Q: What is the target?

A: A nonstructural protein from Microvirus, possibly a single domain of it. The binder is a nanobody, numbered sequentially along its chain. All structures and outcomes here come from computational prediction, not measurement.

Q: The target sequence is: MIFDVYSIRDVKSGYSLPITEMNDAVAMRNFANAVNKEGSIYNTHAKDFSLYRIGNFDSENGILEDDIPQLVCEAYSLLEEKE

The starting nanobody is: QVQLQESGGGLVQAGGSLRLSCAASGSISSIKFTGWYRQAPGKEREFVAGIAKRGATVYADSVKGRFTISRDNAKNTVYLQMNSLKPEDTAVYYCAVLKKGDYFDALDDPSLADYWGQGTQVTVSS

Where does it sit?

A: On a site comprising target helix residues Asp24, Ala25, Met28, Arg29, Ser77 and Leu78, and a loop that includes Leu79, Glu80, Glu81 and Glu83. Each round mutates the parent, the best design so far.

Q: The first round is K32L/G55A/L107M. In CDR1, Lys32 forms salt bridges with target Glu80 and Glu83. Gly55 in CDR2 grazes target Ser77, and Leu107 in CDR3 grazes target Ala25. Is this predicted to help or hurt?

A: It hurts badly, leaving no reliable pose. Leucine cannot pair with glutamates, a plausible cause, though the three mutations are not separated.

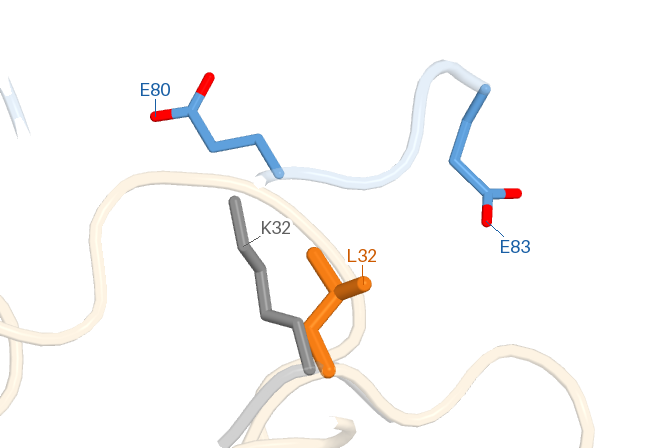
K32L near target Glu80 and Glu83, with the old side chain gray, the new one orange and target residues blue. Dashes in these pictures mark polar contacts in a single prediction; the discussion ignores those that don't recur across predictions.

Q: In CDR3, Gly101 brushes target Glu83, Tyr103 brushes target Leu78 and Glu80, and Phe104 packs against target Met28 and Arg29. Does G101E/Y103G/F104L tighten or loosen the modelled complex?

A: It loosens it greatly, and the placement becomes uncertain. Losing two aromatic rings could contribute, as could adding negative charge beside an acidic loop.

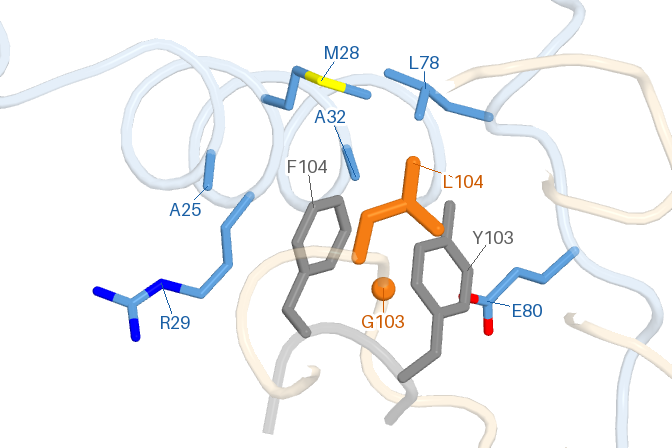
F104L and Y103G overlaid on the parent's pose, near target Met28, Arg29, Leu78 and Glu80.

Q: Ala56 in CDR2 rests against target Ser77 and Leu78. Does A56Q hurt predicted binding?

A: Yes, severely; no dependable pose emerges. Glutamine is probably too long for this close approach.

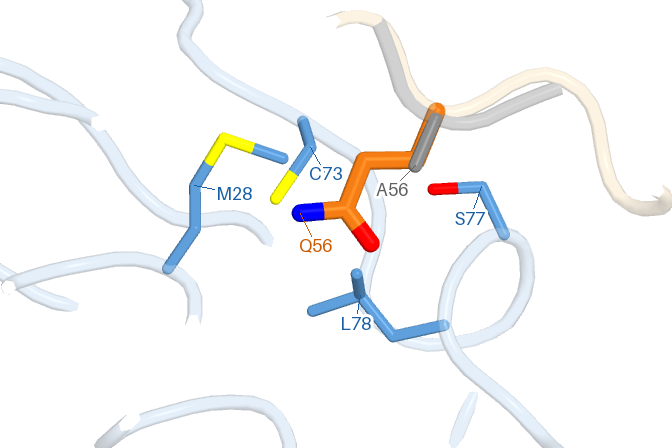
A56Q overlaid on the parent's pose, near target Ser77 and Leu78.

Q: Does L107V alone, at the light contact with target Ala25, strengthen predicted binding?

A: No, binding weakens. The shorter valine makes no lasting target contact, so leucine's reach may matter.

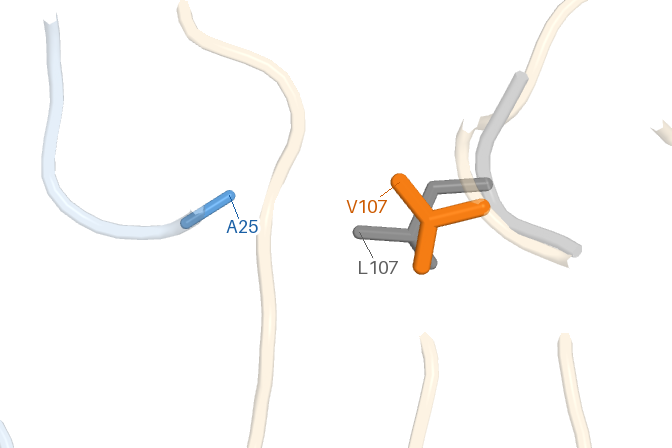
L107V beside target Ala25.

Q: Binder Lys53 in CDR2 just reaches target Glu81. Should we expect K53T to help or hurt?

A: Neither, so the parent stays. Threonine lacks a stable contact, while binder Arg54 gains a hydrogen bond to the target's Leu79 backbone, perhaps offsetting a small loss.

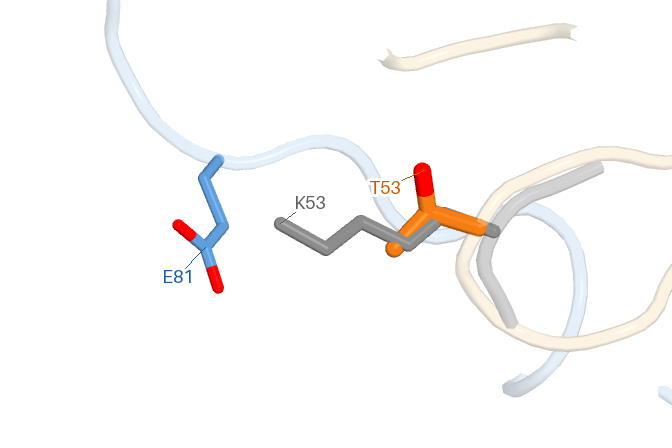
K53T beside target Glu81.

Q: Arg54 lies against target Ser77 and Leu79, and Tyr103 skims target Leu78 and Glu80. Does R54K/Y103F tighten or loosen the computed complex?

A: It tightens it and becomes the parent. Lys54 keeps the Ser77 contact and forms a salt bridge with target Glu81, while Phe103 has no persistent contact. Binder Ala56 gains a backbone-to-backbone hydrogen bond with Ser77. CDR2 may be seating better, but neither mutation is tested alone.

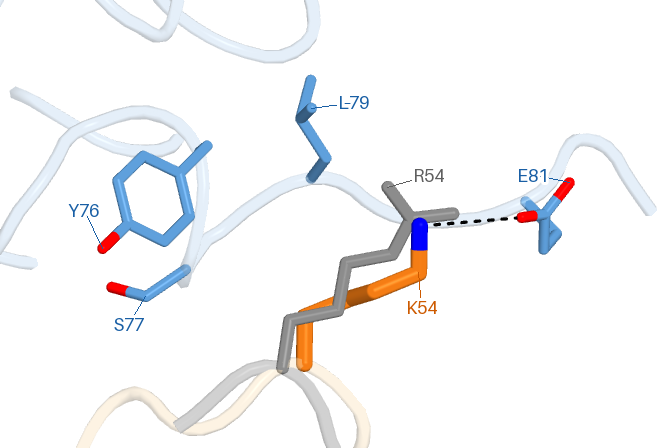
R54K among target Tyr76, Ser77, Leu79 and Glu81.

Q: Gly55 grazes target Ser77, and Phe104 now covers target Met28, Arg29 and Ala32. Does G55Y/F104V hurt binding in the model?

A: Yes, heavily, with no convincing pose. Tyrosine may crowd CDR2, and valine may cover too little of the helix.

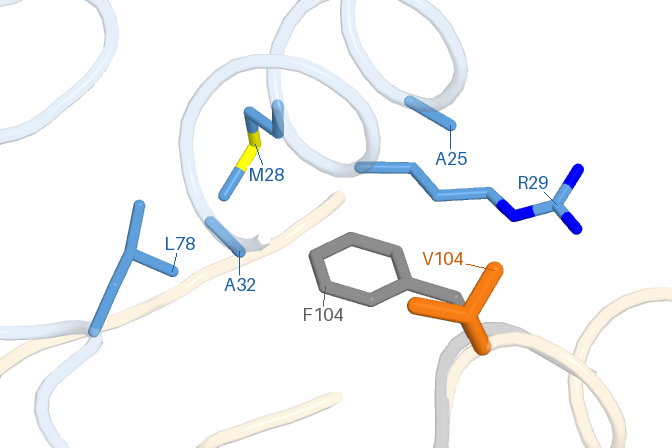
F104V overlaid on the parent's pose, near target Met28, Arg29 and Ala32.

Q: Ala56 and Phe104 hold those same contacts, and binder Asp105 has no regular partner. Does A56N/F104Y/D105Q strengthen predicted binding?

A: No, it is far weaker, and the pose is unresolved. Asparagine may not fit at 56, or tyrosine's hydroxyl may suit the largely nonpolar patch poorly.

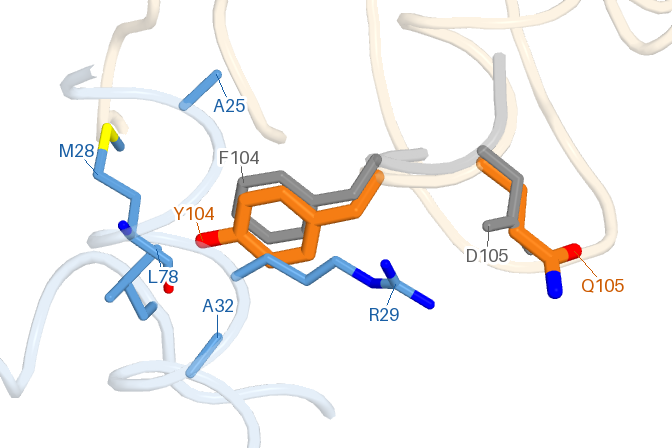
F104Y and D105Q overlaid on the parent's pose, near target Met28, Arg29 and Ala32.

Q: Is F104W alone, replacing the ring on target Met28, Arg29 and Ala32, predicted to help or hurt?

A: It helps and is carried forward. Tryptophan keeps all three contacts and adds target Leu78. Its larger ring system likely buries more nonpolar surface, spanning both helical parts of the site.

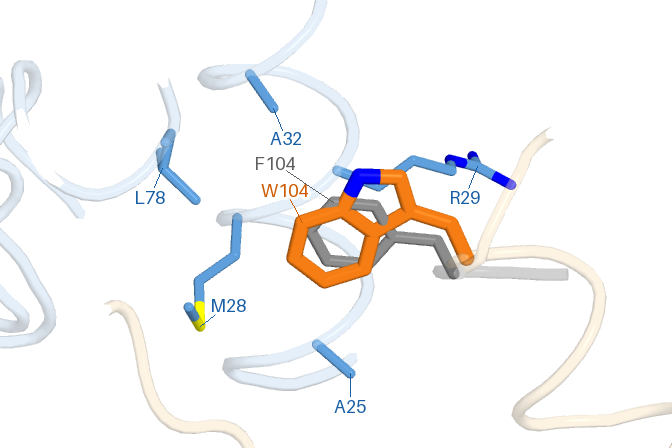
F104W among target Ala25, Met28, Arg29, Ala32 and Leu78.

Q: In this parent, Lys54 leans on target Ser77 and Leu79, and Trp104 has those four partners. Does K54R/W104F tighten or loosen the modelled complex?

A: It loosens it. Arginine packs as lysine does, but phenylalanine misses target Leu78, and binder Ala56 loses its backbone hydrogen bond. Both losses probably count.

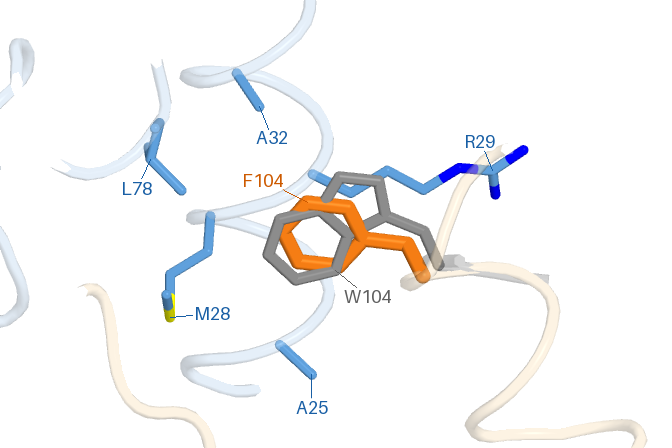
W104F near target Met28, Arg29, Ala32 and Leu78.

Q: In CDR2, Thr57 brushes target Met28, and Val58 packs against target Ala25 and Met28. Ala113 in CDR3 has no consistent contact. Does T57K/V58I/A113L hurt predicted binding?

A: No, it helps, giving a new parent. Each position keeps its previous contacts, or lack of them, so contacts do not explain the gain. Isoleucine might fill the nonpolar patch better, but its share is unknown.

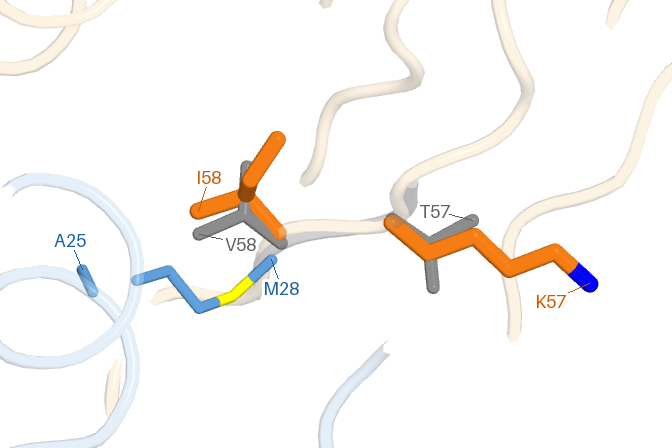
V58I and T57K beside target Ala25 and Met28.

Q: Trp104 spans target Met28, Arg29, Ala32 and Leu78, while Leu107 grazes target Ala25. Does W104T/L107Q strengthen the computed binding?

A: No, it drops sharply, and no trustworthy pose remains. Both replacements are polar, and threonine is much smaller, so hydrophobic packing is probably lost.

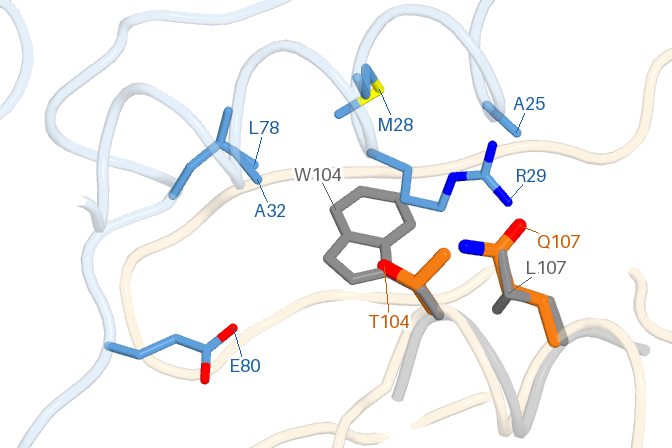
W104T and L107Q overlaid on the parent's pose, near target Ala25, Met28, Arg29 and Leu78.

Q: Is K54Y, replacing the lysine against target Ser77 and Leu79, expected to help or hurt?

A: It hurts. Yet tyrosine keeps both contacts and also packs against and hydrogen-bonds to target Glu81, while binder Asp61 gains a hydrogen bond to target Asn23. Extra contacts need not mean improvement; losing positive charge near the acidic loop may outweigh them.

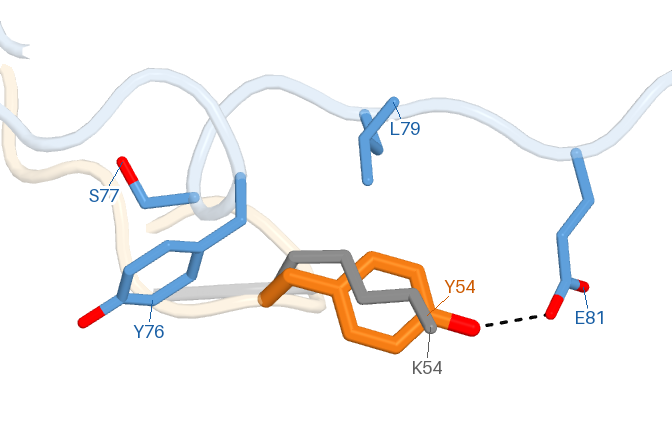
K54Y among target Tyr76, Ser77, Leu79 and Glu81.

Q: Binder Lys53 now packs against target Glu81 and forms a salt bridge with it. Ile58 sits on target Ala25 and Met28, and Leu107 skims Ala25. Does K53I/I58D/L107W tighten or loosen the predicted complex?

A: It loosens it drastically, with no clear pose. Charge on a nonpolar patch, added bulk at 107 or the missing salt bridge could be responsible, though losing Lys53 is tolerated in an earlier parent.

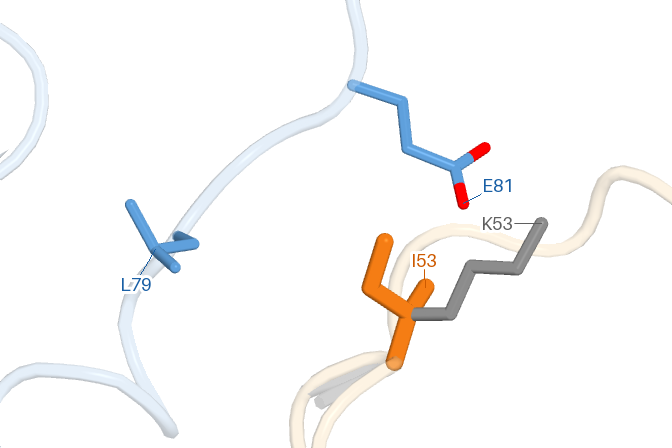
K53I overlaid on the parent's pose, near target Leu79 and Glu81.

Q: Lys54 contacts target Ser77 and Leu79, Trp104 its four partners, and Leu107 the edge of target Ala25. Does K54R/W104F/L107V hurt modelled binding?

A: Yes, greatly. Arg54 keeps the packing, but the touches on target Leu78 from 104 and Ala25 from 107 vanish, as does binder Lys32's salt bridge with target Glu80. K54R/W104F and L107V are each unfavorable in earlier parents, so their costs may accumulate.

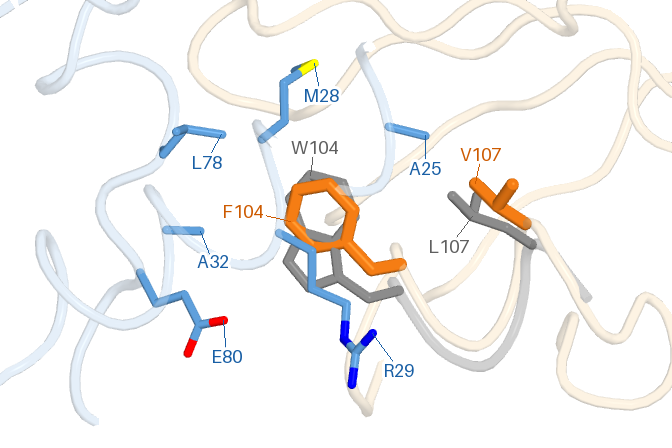
W104F and L107V near target Ala25, Met28, Leu78 and Glu80.

Q: Ala56 packs against target Ser77 and Leu78 and shares a backbone hydrogen bond with Ser77. Does A56G strengthen predicted binding?

A: No, it is much weaker, without a credible pose. Glycine removes the methyl group and frees the backbone. With glutamine also unfavorable, alanine's size seems closely matched to the space.

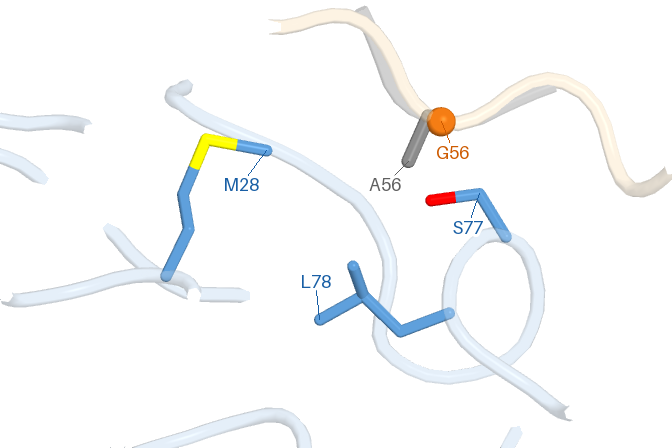
A56G overlaid on the parent's pose, near target Met28, Ser77 and Leu78.

Q: Lys54 rests on target Ser77 and Leu79, Ile58 on target Ala25 and Met28, and Trp104 on its four partners. Is K54R/I58V/W104F predicted to help or hurt?

A: It hurts. Arg54 adds a hydrogen bond to the target's Leu79 backbone and Val58 keeps both contacts, but Phe104 misses target Leu78. Binder Lys32's bridge to Glu80 and Ala56's backbone bond also go, probably outweighing the gain.

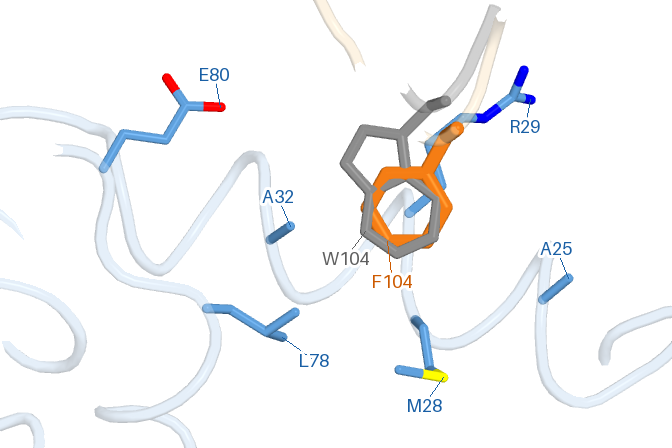
W104F near target Met28, Arg29, Leu78 and Glu80.

Q: Which design is best overall?

A: The one carrying R54K/T57K/V58I/Y103F/F104W/A113L. It is predicted to bind far better than the start, with a confidently modelled interface.

Its sequence is: QVQLQESGGGLVQAGGSLRLSCAASGSISSIKFTGWYRQAPGKEREFVAGIAKKGAKIYADSVKGRFTISRDNAKNTVYLQMNSLKPEDTAVYYCAVLKKGDFWDALDDPSLLDYWGQGTQVTVSS

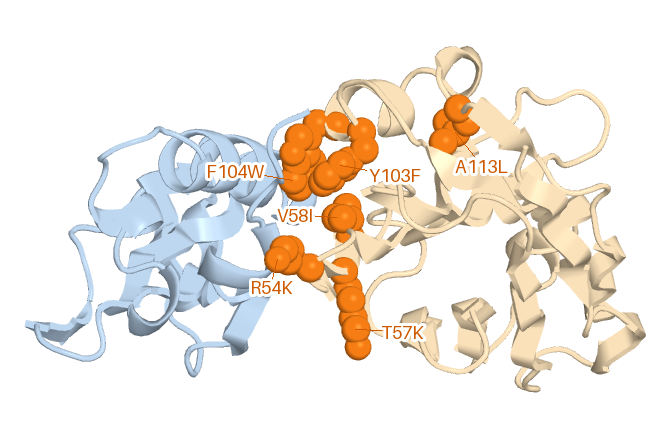
The final complex, with the target pale blue, the binder pale orange and side chains that differ from the start as orange spheres.

Q: What does this target want from a binder?

A: The predictions favor a nonpolar center flanked by positive charge. Binder Trp104 covers target Met28, Arg29, Ala32 and Leu78, with Ile58 on Ala25 and Met28 and Leu107 nearby. Ala56 supplies a small side chain and a backbone bond at target Ser77.

Around them, binder Lys32 pairs with target Glu80 and Glu83, Lys53 with Glu81, and Lys54 lies along Ser77 and Leu79. Framework Lys64 pairs with target Asp24, despite the nearby like charge of target Arg53, but is never varied.

Single mutations argue against enlarging or shrinking Ala56, shortening Leu107, or putting tyrosine at 54. Less certainly, the combined mutations disfavor small or polar residues at 104, an acid at 58, replacing Gly55 and losing Lys32's charge.